# A nanobody against a bacterial HxlR-type helix-turn-helix protein

The target is a bacterial protein containing an HxlR-type helix-turn-helix domain. Its binding site is largely helical and mixes nonpolar side chains with polar and charged ones.

Target sequence: MELKPELCRVDDALGIIVGKWKPIILLILLQDGTKRFSELKRRVPGITQKMLTNQLRELEKEDIIIRKVYPEVPPKVEYSISEYGKSLEPILTAMHDWGTNHTMRKNKATAE

Starting nanobody: EVQLVESGGGLVQPGGSLTLSCAASGFTFKYNPMAWYRQAPGKKRELVAGIGVAGMPHYMDSVKGRFTISRDNAKNSVYLQMNSLRAEDTAVYYCATVNWLDVILVPDYEKYILWGQGTLVTVSS

Predicted structure:
């Protein structure tokens, strides 16, 4: 044991997956498999083309997703979650659960 | 098309037990939350229990400790184990879900809830 694991572990994860859109994009790819850019943009309410492009580039840089370009006319570009990216599924589903429960808790408090 | 098919309802004596089952199809089951609601005669439909995609359960106060919700993603099924049943538990029980993508960023998703047909539970001597 030669590293400082307690300082890097949470910060590394936050640096990669934090953001309104990245967990949503990853859950779509986990659930539905390979998608084109336009399919992802249609599925994520309110995301702009610029924001989706930036999110995908960051996820690809970290090897969380795979971008494939097929030599067609026009070129086909597809996105999928990598084997490494699939290791995030337990974290993403826990975030999904916690966020859902938190929203239900707020709606109950508001209705009172 | 989403289908939710409940089973396991019936007549049971007070203090007895029943297990309700709900078989789901037409959507990707493991990525959506599941719930049981009930509606007694003359009353509004109310949430009984829910279970999230990672298995986090929640319960209404009156059933907590007596009812257990669980899910089996391999069988696309959700269950409600009901123990120590009381006359006031008499109701039609409904399986329910939402498609998470239809409700993302939506503050009130009650109208997006997808319902089963219901199964009757009668608790009577």
């Amino acid at each position: 044991m030669e590293l400082k694991p307690e300082l890097c572990r949470v910060d590394d994860a936050l640096g990669i997956i934090v953001g309104k859109w990245k967990p949503i994009i990853l859950l779509i790819l986990l659930q539905d498999g390979t998608k084109r850019f336009s399919e992802l943009k249609r599925r994520v309410p309110g995301i702009t083309q610029k924001m989706l492009t930036n999110q995908l580039r960051e996820l690809e840089k970290e090897d969380i997703i795979i971008r494939k370009v097929y030599p067609e006319v026009p070129p086909k570009v597809e996105y999928s979650i990598s084997e490494y990216g699939k290791s995030l599924e337990p974290i993403l589903t826990a975030m999904h659960d916690w966020g859902t429960n938190h929203t239900m808790r707020k709606n109950k408090a508001t209705a009172e | 098309e989403v289908q939710l098919v409940e089973s396991g309802g019936g007549l049971v004596q007070p203090g007895g037990s029943l297990t309700l089952s709900c078989a789901a199809s037409g959507f990707t089951f493991k990525y959506n939350p599941m719930a049981w609601y009930r509606q007694a005669p003359g009353k509004k439909r109310e949430l009984v229990a829910g279970i999230g995609v990672a298995g986090m359960p929640h319960y209404m106060d009156s059933v907590k400790g007596r009812f257990t919700i669980s899910r089996d993603n391999a069988k696309n099924s959700v269950y409600l184990q009901m123990n120590s049943l009381r006359a006031e538990d008499t109701a039609v029980y409904y399986c329910a879900t939402v498609n998470w993508l239809d409700v993302i960023l939506v503050p009130d998703y009650e109208k997006y809830i997808l319902w089963g047909q219901g199964t009757l539970v009668t608790v009577s001597s």

Numbering is sequential along each chain and follows no antibody scheme. Structures and outcomes alike come from computation, with no assay behind them. Each step is compared with the template, the best design so far, which is initially the starting nanobody.

## Step 1: Position 58

Glutamine goes in place of His58, a CDR2 residue resting against the target's Met104. The binder is predicted to bind about as before, and the template stays. Glutamine also lies against Met104, which suggests that this contact does not require an imidazole ring.

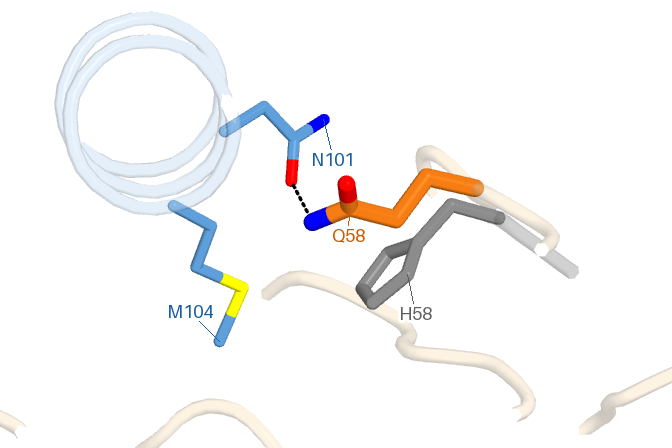
Glutamine (orange) in place of His58 (gray), with the target's Asn101 and Met104 in blue. The close-ups each come from a single predicted structure, whose polar contacts are dashed; the discussion ignores those that don't recur across predictions.

## Step 2: Positions 54 and 105

Aspartate goes in place of Ala54 in CDR2, and phenylalanine in place of Leu105 in CDR3. The alanine touches target Thr93 and has a backbone hydrogen bond with Asp97; the leucine meets target Lys20, Trp21 and Pro45. The prediction flags a large affinity loss, and neither substitution is kept.

No reliable pose emerges. A carboxylate beside Asp97 could be repelled, but the bulkier phenylalanine may also contribute.

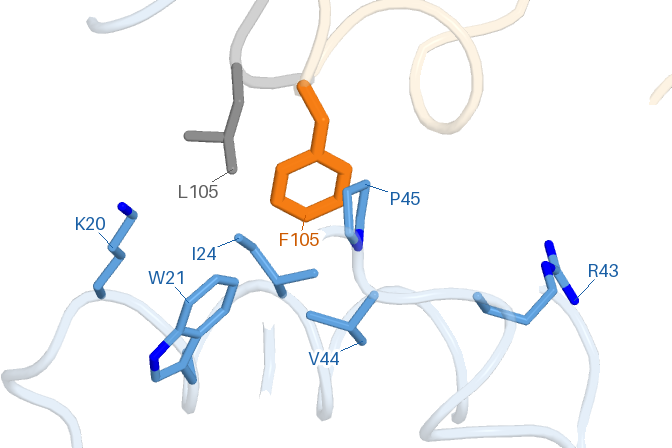
Phenylalanine in place of Leu105, overlaid on the template's pose near target Lys20, Trp21 and Pro45.

## Step 3: Position 53

Threonine goes in place of CDR2's Val53, which sits against target Thr93 and His96 and has a backbone hydrogen bond with Asp97. Relative to the template, this is expected to be highly detrimental to binding, and it is dropped.

The binder's placement becomes uncertain. Threonine nearly matches valine in shape but trades a methyl for a hydroxyl, so the likely cost is burying a polar group.

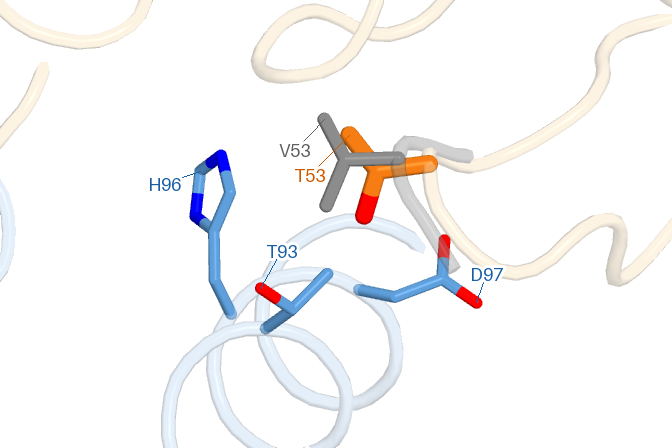
Threonine in place of Val53, with target Thr93, His96 and Asp97.

## Step 4: Positions 53 and 101

Arginine in place of Val53, the neighbor of target Thr93 and His96, accompanies threonine in place of CDR3's Leu101, which touches target Ile28. The binder is predicted to bind far less readily, so the template stands.

No dependable complex is modelled. Both substitutions put polar groups at nonpolar contacts, and either could be responsible.

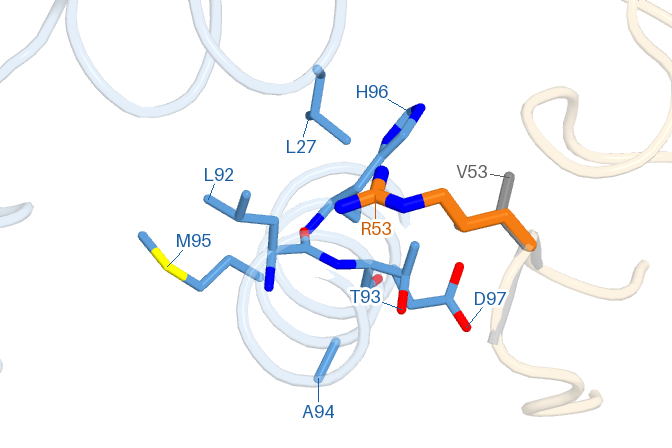
Arginine in place of Val53, overlaid on the template's pose near target Thr93, His96 and Asp97.

## Step 5: Positions 54 and 109

Glycine goes in place of Ala54, beside target Thr93, and phenylalanine in place of CDR3's Tyr109, which only grazes target Thr103 and Met104. A steep fall in affinity is predicted, and the pair is set aside.

The new contacts cannot be assigned. The glycine loses a methyl and may loosen CDR2, while the phenylalanine loses a hydroxyl; their effects are not separated.

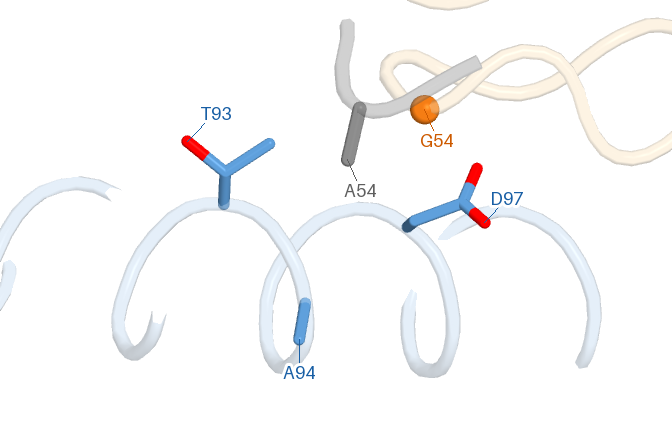
Glycine in place of Ala54, with target Thr93, Ala94 and Asp97.

## Step 6: Positions 52 and 54

CDR2 takes asparagine in place of Gly52, which brushes target Asp97, and glutamine in place of Ala54, which meets target Thr93 and Asp97. The pair is expected to harm binding severely and is not kept.

No trustworthy pose results. Larger side chains may crowd a loop whose backbone runs close to the target helix.

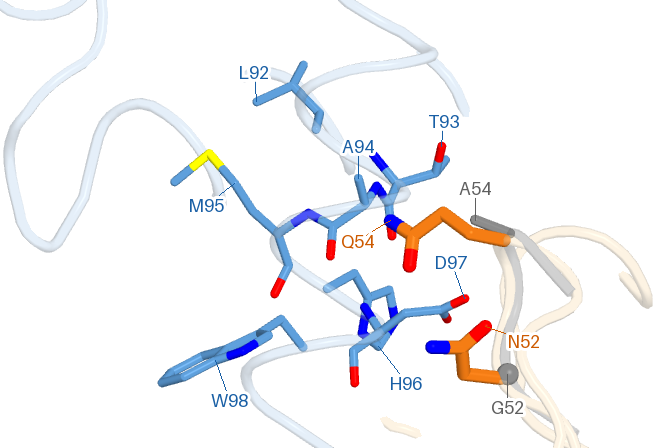
Asparagine in place of Gly52 and glutamine in place of Ala54, overlaid on the template's pose near target Thr93 and Asp97.

## Step 7: Position 52

Arginine in place of Gly52, at the edge of target Asp97, is the sole substitution. The modelled binder binds far less readily, and the template is unchanged.

Although arginine could in principle pair with Asp97, no convincing arrangement appears. The position probably needs glycine's small size or its backbone freedom.

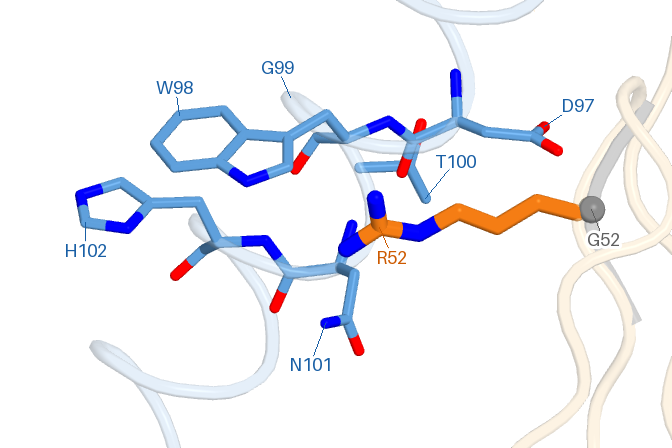
Arginine in place of Gly52, overlaid on the template's pose near target Asp97, Thr100 and Asn101.

## Step 8: Position 53

Asparagine goes in place of Val53, against target Thr93 and His96. The computation flags a large affinity loss, and valine stays.

The pose is unresolved. As with threonine, a polar side chain probably sheds water here without finding compensating hydrogen bonds.

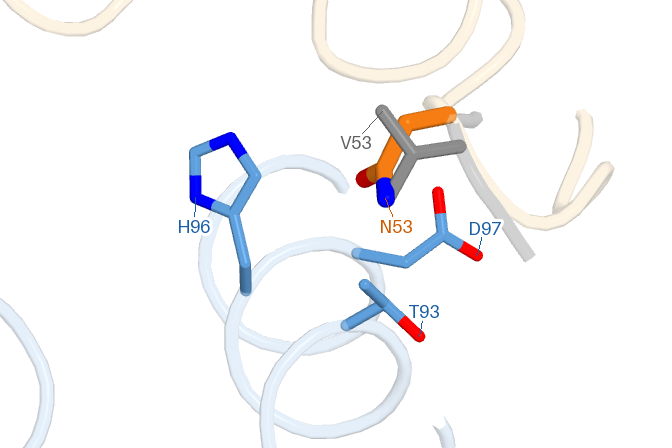
Asparagine in place of Val53, with target Thr93, His96 and Asp97.

## Step 9: Position 109

Glycine in place of Tyr109 removes a ring that makes only glancing contact with target Thr103 and Met104. This is predicted to be very damaging to binding, so tyrosine is retained.

The variant has no reliable pose, and such faint contacts do not explain the loss. The ring may instead help hold CDR3 in shape.

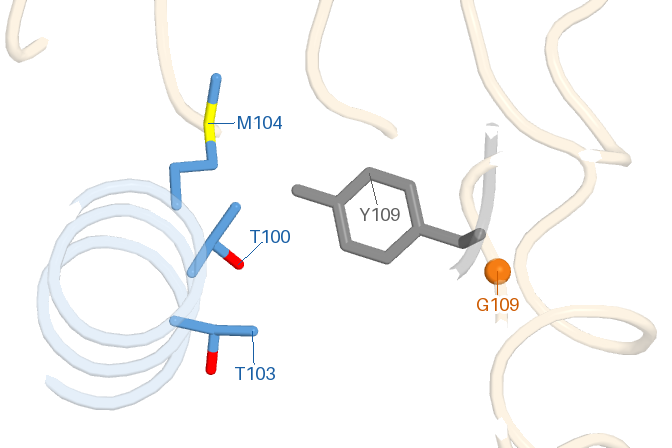
Glycine in place of Tyr109, overlaid on the template's pose near target Thr103 and Met104.

## Step 10: Positions 54 and 56

CDR2 receives asparagine in place of Ala54 and lysine in place of Met56. Both original residues have backbone hydrogen bonds with target Asp97, and the methionine lies along Asp97 and Asn101. The binder is expected to bind much less readily, and both substitutions are discarded.

Its position on the target is unclear. Either added bulk at 54 or charge at 56 might disturb the loop's fit.

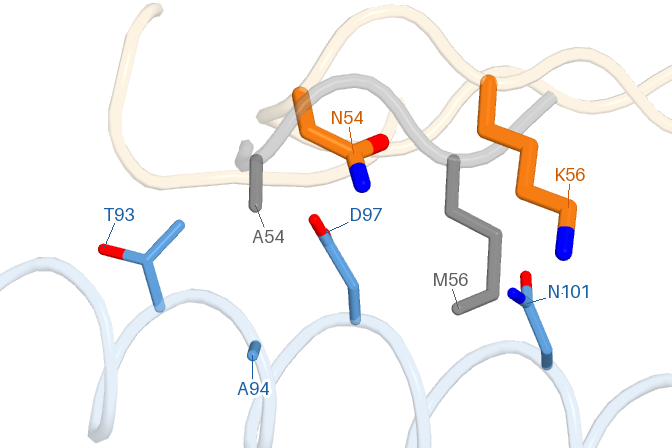
Asparagine in place of Ala54 and lysine in place of Met56, with target Thr93, Asp97 and Asn101.

## Step 11: Positions 56 and 109

Asparagine goes in place of Met56, which contacts target Asp97 and Asn101, and tryptophan in place of Tyr109, which skims target Thr103 and Met104. The prediction signals a major affinity loss, leaving the template as it is.

No firm pose is available. Asparagine offers less nonpolar surface and tryptophan needs more room, so either may be at fault.

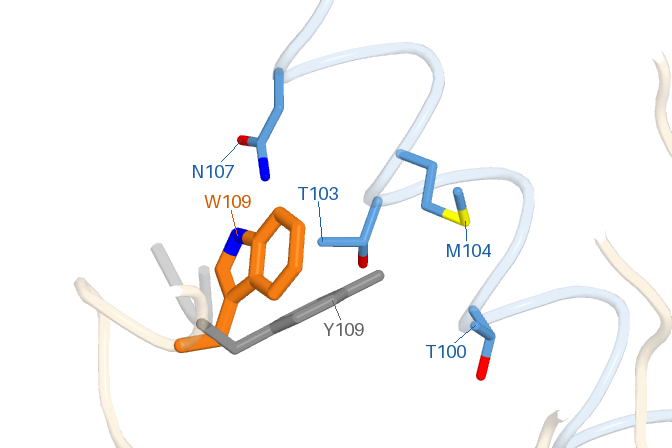
Tryptophan in place of Tyr109, overlaid on the template's pose near target Thr103 and Met104.

## Step 12: Positions 31 and 53

Arginine in place of CDR1's Tyr31 joins threonine in place of Val53. The tyrosine rests on target Leu30, Gln31 and Glu89, with a hydrogen bond to Glu89 and a backbone hydrogen bond with His96; the valine adjoins target Thr93 and His96. The pair is expected to impair binding greatly and is dropped.

The complex is poorly defined. Threonine alone produces a large loss in step 3, so little can be inferred about arginine.

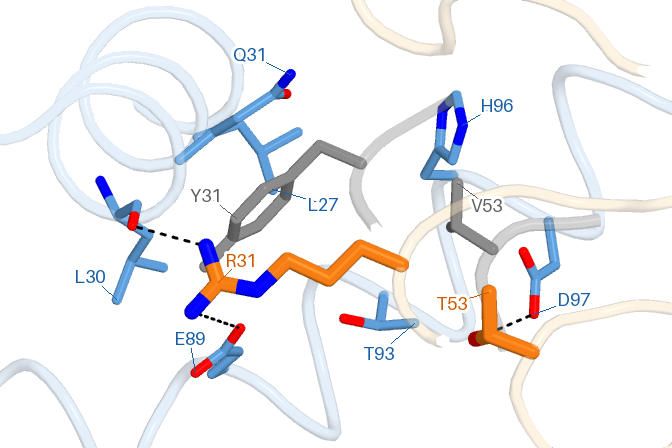
Arginine in place of Tyr31 and threonine in place of Val53, with target Leu30, Gln31, Glu89 and Thr93.

## Step 13: Position 28

Isoleucine goes in place of Thr28, a CDR1 residue touching target Gln31. The binder is predicted to engage the target far less readily, and threonine stays.

There is no dependable pose to interpret. A larger, wholly nonpolar side chain may sit poorly beside the glutamine's amide, though this contact hardly explains so large an effect.

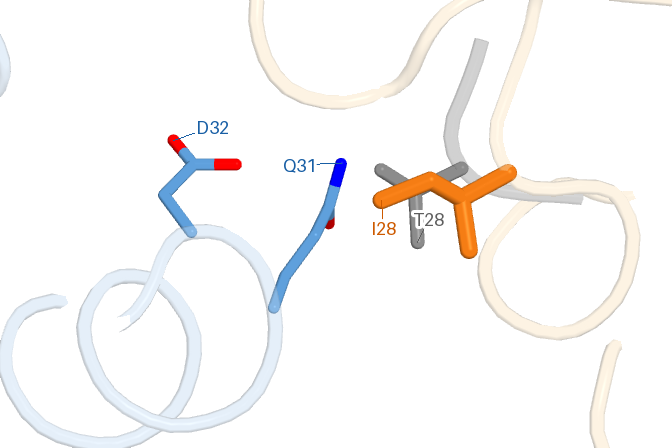
Isoleucine in place of Thr28, with target Gln31 and Asp32.

## Step 14: Position 100

Leucine goes in place of Trp100 in CDR3. The tryptophan covers target Ile24, Leu27 and Ile28 and hydrogen-bonds to Gln31. The prediction flags an affinity gain, and this variant becomes the template.

Leucine lies against target His96, and the pose shifts. In CDR2, Ala54 gains contact with target Ala94, Met56 reaches target Trp98, and Pro57 forms a backbone hydrogen bond with target Asn101. Meanwhile the binder's Thr28, Tyr31 and Ile104 part from target Gln31, Leu30 and Pro45, respectively. Removing the bulky indole plausibly lets CDR2 settle more fully along its helix.

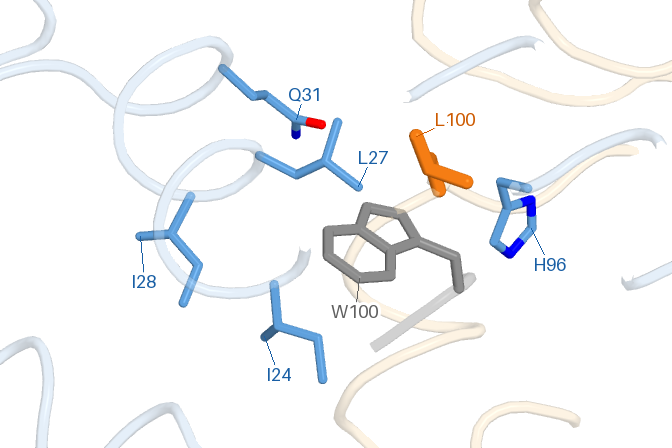
Leucine in place of Trp100, with target Ile24, Leu27, Ile28, Gln31 and His96.

## Step 15: Position 31

Tryptophan goes in place of Tyr31, which in this template touches target Gln31 and hydrogen-bonds to Glu89. The substitution is expected to benefit binding and is carried forward.

Tryptophan spreads across target Leu30, Gln31, Glu89 and Thr93 without keeping the hydrogen bond. Its broader ring apparently gains more from packing than the tyrosine gains from that bond.

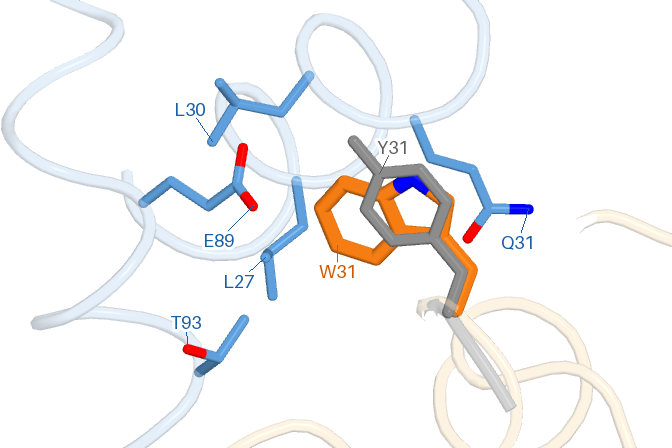
Tryptophan in place of Tyr31, with target Leu30, Gln31, Glu89 and Thr93.

## Step 16: Positions 33 and 53

Glutamate goes in place of CDR1's Pro33, which has no consistent target contact, and leucine in place of Val53, which touches target Thr93 and has a backbone hydrogen bond with Asp97. The binder is now predicted to bind more readily, and both substitutions enter the template.

Glutamate hydrogen-bonds to target His96, while leucine preserves valine's contacts. The binder's Leu100 gains target Leu27, though its Trp31 and Ile104 lose target Thr93 and His96, respectively. The new polar bond, the larger nonpolar side chain or both may account for the gain.

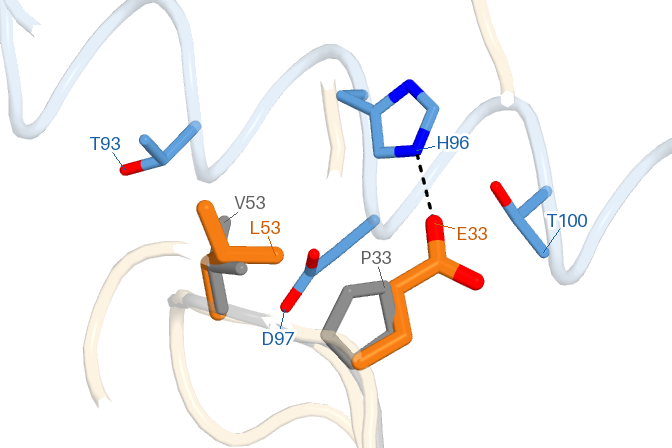
Glutamate in place of Pro33 and leucine in place of Val53, with target Thr93, His96 and Asp97.

## Step 17: Position 101

Asparagine goes in place of Leu101, which now nestles against target Leu27, Ile28 and Gln31. The computation points to an affinity loss, so leucine is kept.

Asparagine only brushes target Gln31 and Arg43. The binder's Trp31 and Leu53 gain contact with target Thr93 and His96, respectively, but its Glu33 loses the bond to His96, and CDR2 loses some packing against target Ala94 and Asp97. An amide is probably a poor cover for the nonpolar patch that leucine occupies.

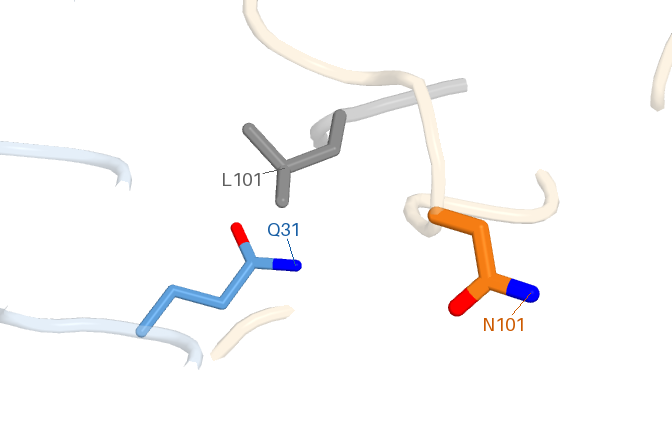
Asparagine in place of Leu101 near target Gln31, with the template overlaid on the new pose.

## Step 18: Position 100

Valine goes in place of Leu100, which contacts target Leu27 and His96. The substitution is expected to be roughly neutral for binding, and the template keeps leucine.

Valine retains only His96. The binder's Ile104 also reaches that histidine, while its Ala54 loses packing against target Asp97. Either aliphatic residue seems adequate, consistent with tryptophan being too bulky here.

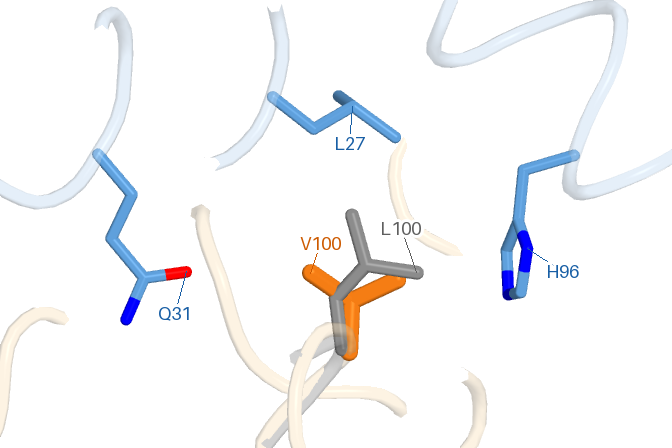
Valine in place of Leu100, with target Leu27, Gln31 and His96.

## Step 19: Positions 52 and 58

Asparagine goes in place of Gly52, which grazes target Asp97, and methionine in place of His58, which now lies against target Asn101 and Met104 and hydrogen-bonds to Asn101. The binder is predicted to bind far less readily, and neither substitution is adopted.

No reliable pose remains. Every variant lacking Gly52 fares badly, but methionine also cannot reproduce histidine's hydrogen bonding, so both may contribute.

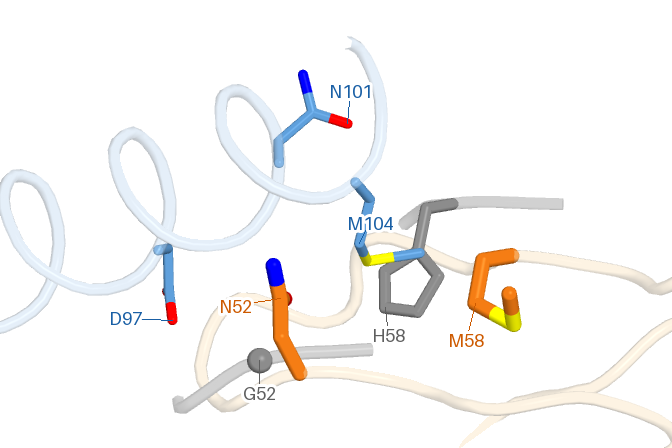
Asparagine in place of Gly52 and methionine in place of His58, with target Asp97, Asn101 and Met104.

## The best design

The template from step 16 is the best overall, with a confidently modelled interface and far better predicted binding than the start. It carries tryptophan in place of Tyr31, glutamate in place of Pro33, leucine in place of Val53 and leucine in place of Trp100.

Final sequence: EVQLVESGGGLVQPGGSLTLSCAASGFTFKWNEMAWYRQAPGKKRELVAGIGLAGMPHYMDSVKGRFTISRDNAKNSVYLQMNSLRAEDTAVYYCATVNLLDVILVPDYEKYILWGQGTLVTVSS

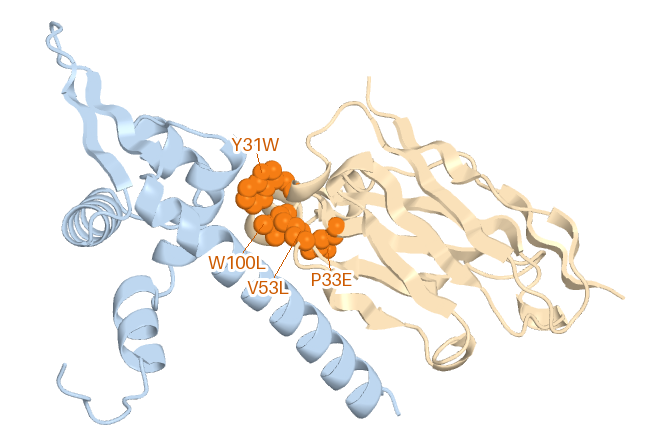
The whole final complex, with the target pale blue, the binder pale orange and side chains that differ from the start as orange spheres.

## What this target wants from a binder

The predictions favor a CDR2 that fits closely along the target helix, with binder residues 53 to 56 making backbone hydrogen bonds to target Asp97, and Pro57 and His58 bonding to target Asn101. Glycine suits binder position 52, and nonpolar valine or leucine suits 53. Ala54 and Met56 are prudent to keep, although neither is varied alone.

In CDR1, they favor a broad aromatic ring at 31, beside Lys30's salt bridge to target Glu89. Glutamate at 33 offers target His96 a partner, though its benefit is seen only together with Leu53. In CDR3, they favor a modest aliphatic residue at 100 and leucine at 101 over target Leu27 and Ile28. The framework's Asp61 adds a salt bridge to target Lys108, whose value is untested.

The predictions argue against bulk at binder positions 52 and 100, and against polar side chains at 53 and 101. In the starting design they also strongly disfavor isoleucine at 28 and glycine at 109, so a residue with little target contact is not necessarily free to change.